Reshaping a minibinder against a phage replisome organizer protein

This site poses two chemical problems at once. A strand edge offers backbone groups for hydrogen bonding, while the neighboring helices mix nonpolar side chains with charged ones, and one small fold has to meet both surfaces. The target is a phage replisome organizer N-terminal domain-containing protein from Mogibacterium, possibly just one domain of it.

Target sequence: MSRSNIVNWYVKLICNFFDDVKIKGIRDSSSGEHGYVRVVILLELIAKAGITGGVIRLDDCEPYSVPTRLGRILGEDDKNMSDALNYFKDSEFLEIVYGNSYGDSWAEIHVPYAKENTRSIKEDSIKKQERRLKARAEAAGLLESKPSETKQYGYYKNISLSTEEYEYIKQYEKWDVAIDRAGLKKHLDINAFNDKFNSDFEACKHYLAVNREDSGAYLV

Starting minibinder, 63 residues: MLVKIKNLGDEDVIEVYFDDGEHPKVIIIAKKSVSDPQRADVDKLVKVLRKKYGAKNVELRYV

Modelled complex:
């Protein structure tokens, strides 16, 4: 169980959390312990949205269904969820965006507070490992060769990676598919690609994550 | 395995952890130096969480 792939995460509350006017508003928005139920729902929304960059995406979801769908995700009663969401929307703690793609209704719950106030243990571990590998490469002088040497990869030969970036990607199952998917996206619309991804390497990492969800491959 | 907590050593901070591992748990960690009003808020938050997740699945620690 220890060192499992399950990611534990937390919500960090600053020392004056309950002194914040908006948080006082939530606590006091209903009598008795119902105000604290709303605070719990907010904390759960912050935590859940934090895993996904501050946005909870609900595919195949009519606007009317949002409270029920979130209630199932959070283990919360439909009435409590609906009441809290109405208050959070009115208080601008969150924004709900509705849309339709190819006849499929969807909703996105945007929780800006989550972006600044949550962390995933898996994300921290990945960043820690990246810093450690960079420091080791710098000590060995490998980093100095890394930025000066890139090659073009993928079917369209349009994905630029350094040797270290390429070797990182190759350690994962379906690594060649991830590069080709990134290259195809770039080929079809370079402006959308550049808007979505900060680098070719980040695009490849995105498609590695997509492949991982399909295959479950993860190198030690 | 429990997540290591940052920032509780230096500030009056209340941190809430949602652990969705093998046994769902909520862990609240607050500094012993929190004021009496803050302590009352923490106690009420913990009470609501315990009703939702079960009493033995919600842990409050003062550090």
């Amino acid at each position: 169980m220890s060192r499992s792939n399950i990611v534990n995460w937390y919500v960090k509350l600053i020392c004056n959390f309950f002194d914040d006017v908006k948080i006082k508003g939530i606590r006091d928005s209903s009598s008795g312990e119902h105000g604290y139920v709303r605070v719990v729902i907010l904390l759960e929304l912050i935590a859940k949205a934090g895993i996904t960059g501050g946005v909870i995406r609900l595919d195949d979801c009519e606007p009317y269904s949002v409270p029920t769908r979130l209630g199932r995700i959070l283990g919360e009663d439909d009435k409590n969820m609906s009441d809290a969401l109405n208050y959070f929307k009115d208080s601008e703690f969150l924004e709900i965006v509705y849309g339709n793609s190819y006849g499929d209704s969807w909703a996105e719950i945007h929780v800006p507070y989550a972006k600044e106030n949550t962390r995933s243990i898996k994300e921290d571990s990945i960043k820690k490992q990246e810093r450690r590998l960079k420091a080791r490469a710098e000590a060995a002088g490998l980093l100095e060769s890394k930025p000066s040497e890139t090659k073009q990869y993928g079917y369209y030969k349009n994905i630029s990676l350094s040797t270290e970036e390429y070797e990182y990607i190759k350690q994962y199952e379906k690594w060649d598919v991830a590069i080709d998917r990134a290259g195809l996206k770039k080929h079809l619309d370079i402006n959308a690609f550049n808007d979505k991804f900060n680098s070719d390497f980040e695009a490849c990492k995105h498609y590695l994550a997509v492949n991982r969800e399909d295959s479950g491959a993860y190198l030690v | 395995m429990l997540v290591k907590i940052k920032n509780l050593g230096d500030e009056d901070v209340i941190e809430v952890y949602f652990d969705d591992g093998e046994h769902p748990k909520v862990i609240i960690i607050a500094k012993k130096s929190v004021s009496d009003p803050q302590r009352a808020d923490v106690d009420k938050l913990v009470k609501v969480l315990r009703k939702k997740y079960g009493a033995k699945n919600v842990e409050l620690r003062y550090v």

Every structure and binding effect here, however plausible, is computed rather than measured.

At the start, the binder's first strand pairs with the target strand running from W9 to I14, and its first helix lies against the target's helices. Each variant is made from and compared with the template, the best design so far. Changes are always in the binder, and target residues are marked as such.

In this binder, K51→N + K52→D is predicted to reduce binding sharply. In the template, both lysines sit on the first helix: K51 forms a salt bridge with target E33, while K52 bridges target E44 and E76 and hydrogen-bonds to the backbone of target L74. The variant cannot be placed reliably, but removing both positive charges and adding a carboxylate probably suits this acidic patch poorly.

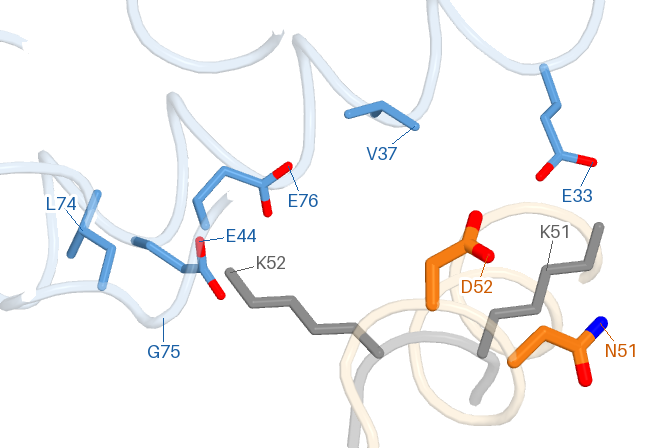
K51→N and K52→D are overlaid on the template's pose near target E33, E44 and E76, with old side chains gray, new ones orange and target residues blue. These views use one predicted model apiece and draw its polar contacts as dashes; the text counts only contacts that most of the models share.

What is modeled next is F18→E + K52→L, and it appears to impair binding severely. Binder F18, on the first strand, pairs its backbone with target W9 and rests against target V11, L43, E44 and A47. No dependable pose emerges for the variant. A charge in that largely nonpolar spot and the loss of the K52 salt bridges could each be responsible.

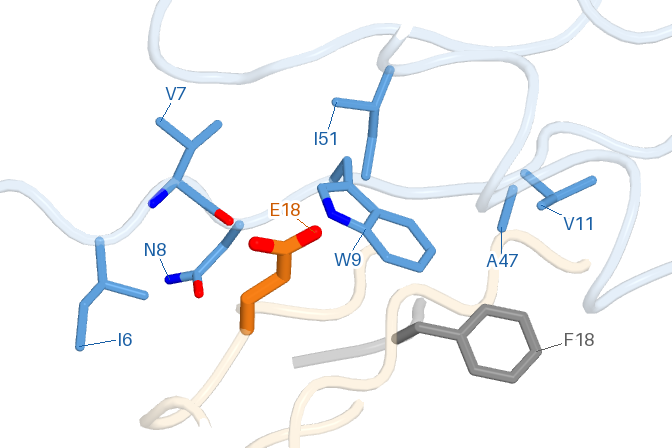
F18→E is overlaid on the template's pose near target W9, V11 and A47.

All told, the V13→L + K44→N variant is predicted to bind the target more strongly. On the strand, valine grazed target K12 and L13, whereas leucine grazes target L13, I14 and C15. On the helix, asparagine leans on target Y36 as lysine did. The binder shifts, and its L45 trades target L43 for target F18 and Y36. That reseating may explain the gain, though neither change is isolated. This variant becomes the template.

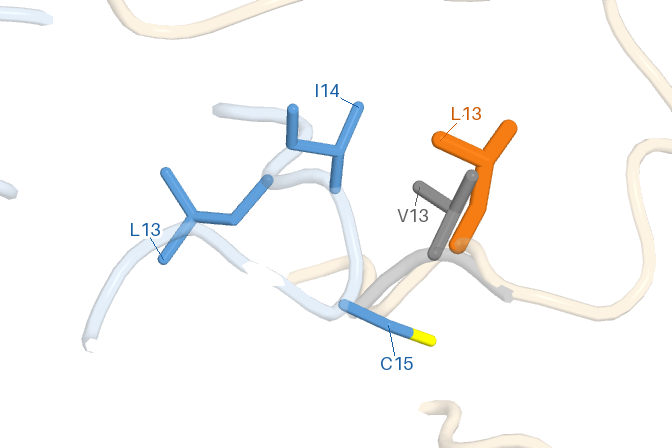
V13→L is shown beside target L13, I14 and C15.

In this binder, F18→V + D20→Q does not appreciably alter predicted binding. Valine keeps the backbone bond and packing with target W9 but no longer reaches target E44 or A47, and loop position 20 loses a salt bridge to target K48. New contacts, from binder L2 to target Y113 and binder Y17 to target N8, may compensate. The template stays.

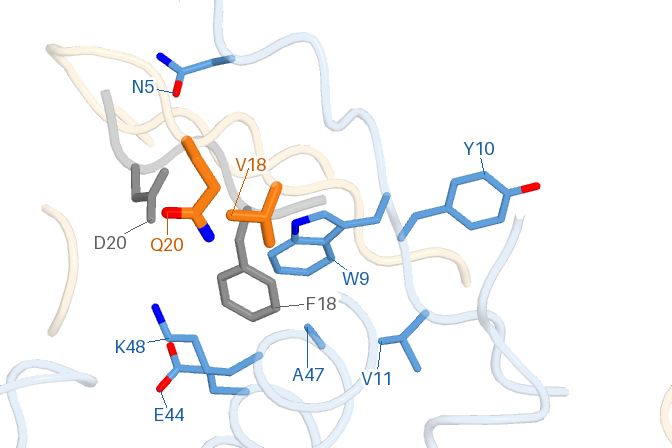
F18→V and D20→Q are shown with target W9, E44, A47 and K48.

Modeled here is M1→E + L2→M, which appears to leave binding unaffected. Neither N-terminal position holds a steady contact with the target before or after, and the changes are not kept.

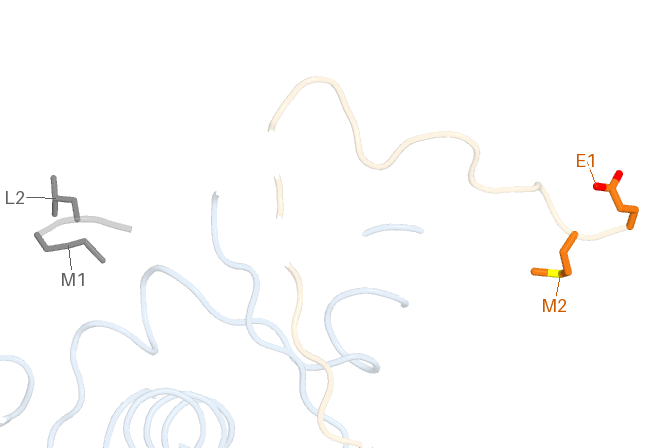
M1→E and L2→M are shown with no target residue close enough to draw.

Overall, the I14→L + D19→E variant is expected to bind more strongly. Strand position 14 keeps its backbone bond to target L13 and now also packs against that residue, perhaps because leucine branches farther from the backbone. Position 19 still only brushes target I6 and N8, while a shift in pose gives binder F18 a backbone bond to target N8. Both changes enter the template.

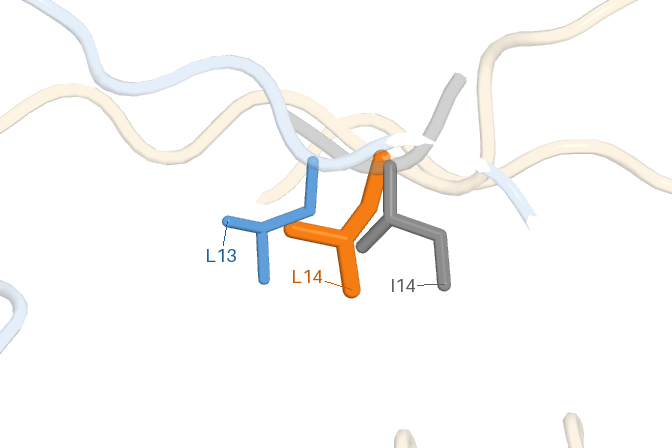
I14→L is shown beside target L13.

In this binder, E22→W + K52→R greatly reduces predicted binding. Loop position 22, previously free, now touches target R3. Arginine lies against target V40 and keeps the bridge to target E76, but the links to target E44 and L74 are gone. Its broad guanidinium may fit poorly where lysine's compact ammonium serves several partners, although the tryptophan could share the blame.

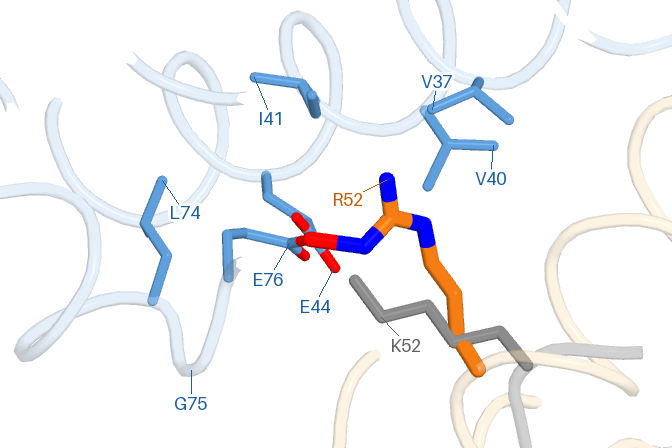
K52→R is shown among target V40, E44, L74 and E76.

What is modeled in this case is L13→Y + F18→L + L45→T, and it appears to impair binding. Position 13 gives up a backbone bond to target L13 and contact with target C15, meeting target K12 instead. Leucine at 18 retains only target A47. On the helix, the small, polar threonine scarcely reaches target F18, Y36 and V39, where L45 nestled. Looser packing is a likely cause, but no single change can be blamed.

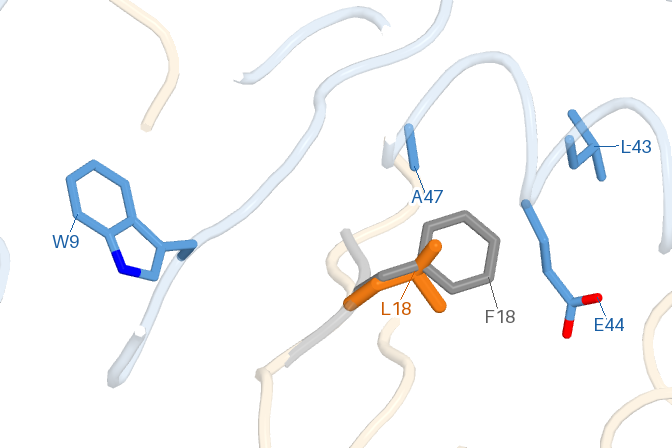
F18→L is shown with target W9, L43, E44 and A47.

All told, the D10→F + L14→Y variant is predicted to bind far more weakly. Loop position 10, which grazed target C15, now meets target N16 and D20. Tyrosine still touches target L13, but binder positions 13 and 14 both lose their backbone bonds to it. The bulky rings may pry the strands apart, at a cost that new contacts elsewhere do not repay.

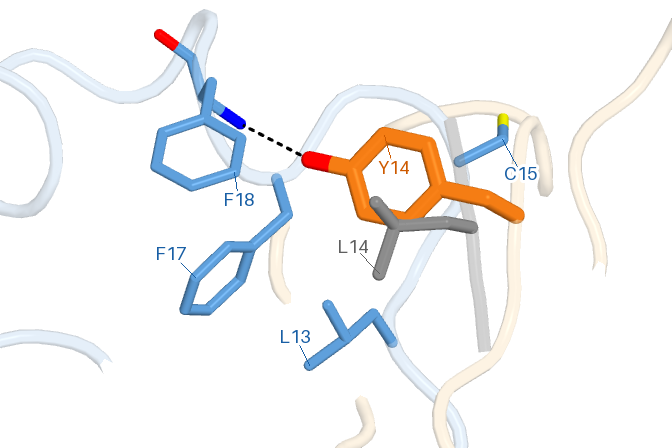
L14→Y is shown near target L13, C15, F17 and F18.

In this binder, L13→D + D20→P is computed to reduce binding steeply. Aspartate loses the backbone bond to target L13 and most of the contact with target C15. Proline, which restricts the backbone and has no amide hydrogen, loses the backbone bond to target I6 and the packing against target N8. Backbone bonds from binder E11 and F18 vanish too, suggesting that the pairing frays at both ends.

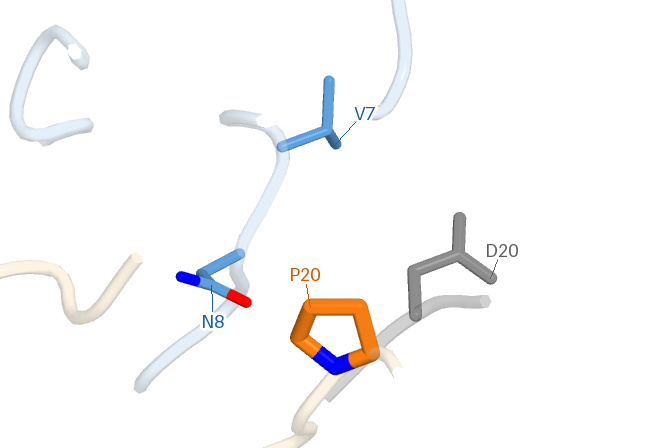
D20→P is shown near target V7 and N8.

Next modeled is K6→R + D12→Q, which appears to leave binding about the same. Loop position 6 no longer sits near the like charge of target R119, while loop position 12 loses its salt bridge to target K12. These effects may cancel, or both may be small. The template is unchanged.

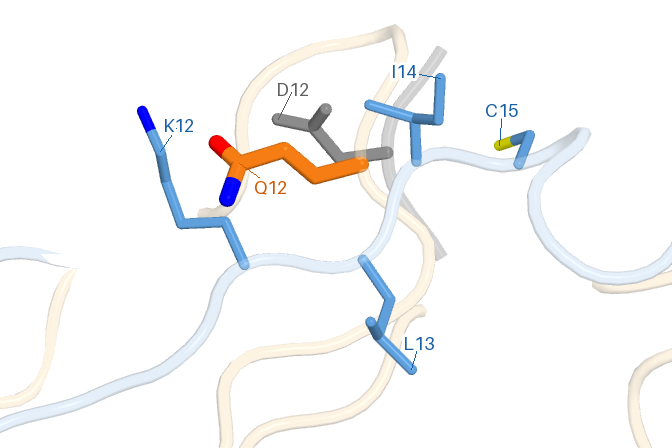
D12→Q is shown beside target K12, L13, I14 and C15.

Taken as a whole, the E22→Y + D41→M + K51→Y variant binds much more weakly in the prediction. Position 22 stays out of contact. On the helix, D41 formed a salt bridge with target R27 and a hydrogen bond to target Y36; methionine can make neither and touches only target F18. Tyrosine at 51 forfeits the bridge to target E33. Losing these polar anchors plausibly explains the drop.

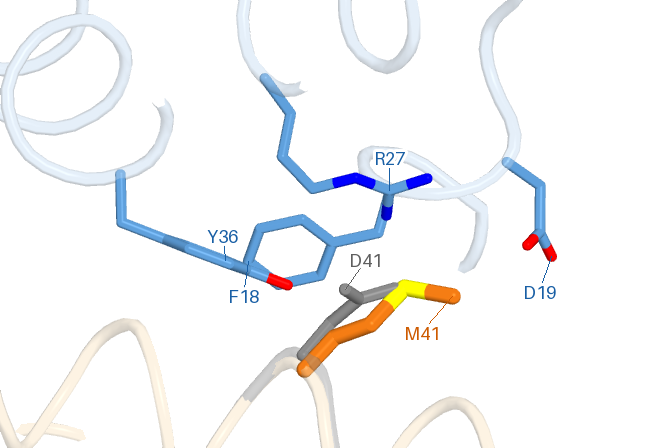
D41→M is shown with target F18, D19, R27 and Y36.

In this binder, E11→D + D12→T + L49→F boosts predicted binding. Loop position 11 keeps its backbone bond to target C15, and threonine stays against target K12 without the salt bridge. On the helix, leucine touched target V40, whereas phenylalanine spans target V40 and L43. Fuller coverage of this nonpolar patch is a reasonable explanation, though the ring is not tested alone. All three changes join the template.

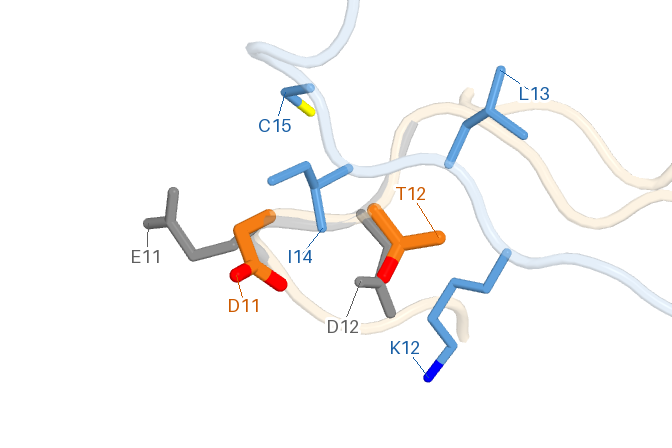
E11→D and D12→T are shown along target K12, L13, I14 and C15.

What is modeled here is D11→P + K47→E + V48→G, and it appears to impair binding badly. Proline keeps the bond to target C15 and adds contact with target I14, and helix position 47 loses only a glancing touch with target E33. Glycine, however, removes the side chain that sat among target Y36, V37 and V40. It also tends to destabilize helices, making it the likeliest culprit.

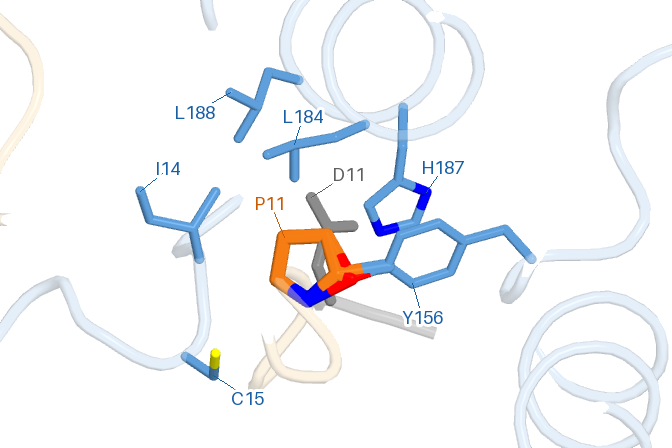
D11→P is shown with target I14, C15, Y156 and H187.

On balance, the D10→I + T12→F + K47→N variant is predicted to bind about as well as the template. Phenylalanine extends position 12's contact from target K12 to target L13 and I14, while positions 10 and 47 lose faint contacts. The added packing brings no evident gain, for reasons the contacts do not reveal, and nothing is carried forward.

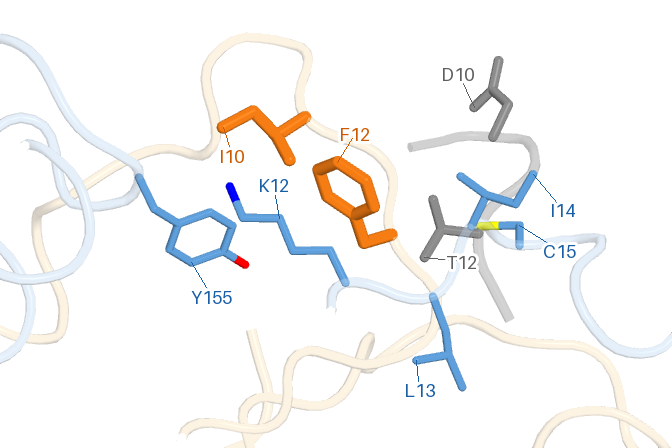
T12→F and D10→I are shown near target K12, L13, I14 and C15.

In this binder, Y17→V + F18→L is expected to reduce binding. Strand position 17 leaves target Y10 for target N8. Position 18 keeps its backbone bond to target W9 but stops packing against target W9, E44 and A47. Lost aromatic packing may be the cause, though the earlier variant with valine at 18 suggests that this ring is not indispensable.

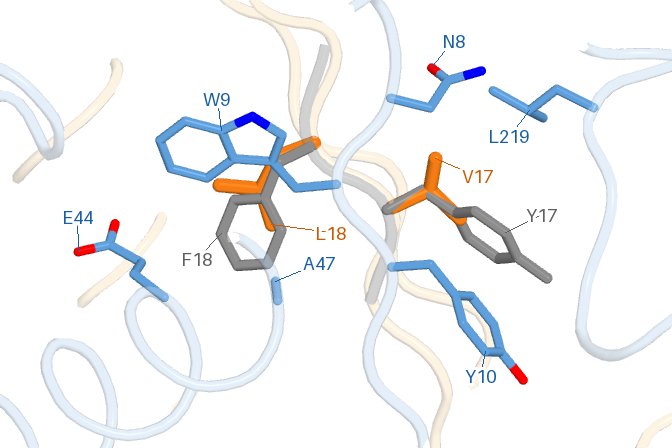
Y17→V and F18→L are shown with target N8, W9, Y10, E44 and A47.

Modeled in this case is K6→V + V16→D + K31→V, which appears to impair binding. V16, in the middle of the paired strand, had both a backbone bond and packing with target V11, and aspartate keeps neither. Position 31, on the second strand, loses a light touch with target C15. The binder docks differently, with formerly free position 6 bonding to the backbone of target L13 and C15. A charged, poor strand former at 16 may disfavor the original pairing.

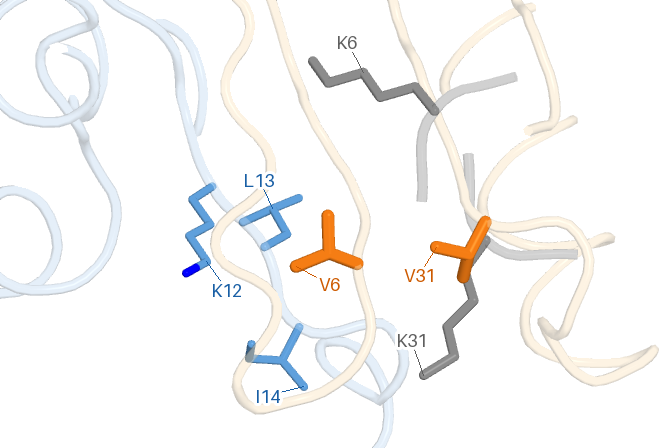
K6→V and K31→V are shown with target K12, L13 and I14.

The best design overall carries V13→L + K44→N, I14→L + D19→E and E11→D + D12→T + L49→F. It is predicted to bind far better than the starting design, and its interface is modeled with confidence.

Final sequence: MLVKIKNLGDDTLLEVYFEDGEHPKVIIIAKKSVSDPQRADVDNLVKVFRKKYGAKNVELRYV

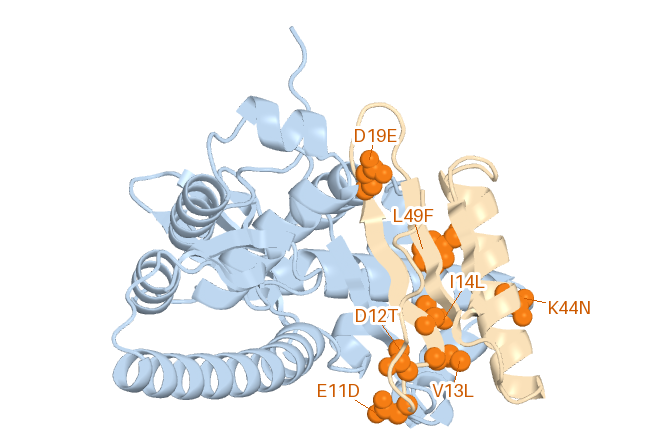
The final complex is shown with the target pale blue, the binder pale orange and side chains that differ from the start as orange spheres.

Against this target, the predictions favor a binder whose positions 11 to 18 keep their backbone pairing from target C15 to target W9. The preferred side chains are leucines at 13 and 14, valine at 16 and aromatics at 17 and 18, although valine at 18 is tolerated in one combination. On the helix, they favor nonpolar L45, V48 and F49 over the patch spanning target Y36 to L43, framed by complementary charges: D41 for target R27, K51 for target E33, and K52 for target E44 and E76. The binder's N-terminus and position 12 appear permissive.

Because the changes come in groups, each warning is an inference. The predictions disfavor acidic residues at 13, 16 and 18, tyrosine at 13 or 14, proline at 20, and small or polar replacements at 45 and 48. They also disfavor replacing the helix's charged anchors, even when K52 keeps its charge as arginine.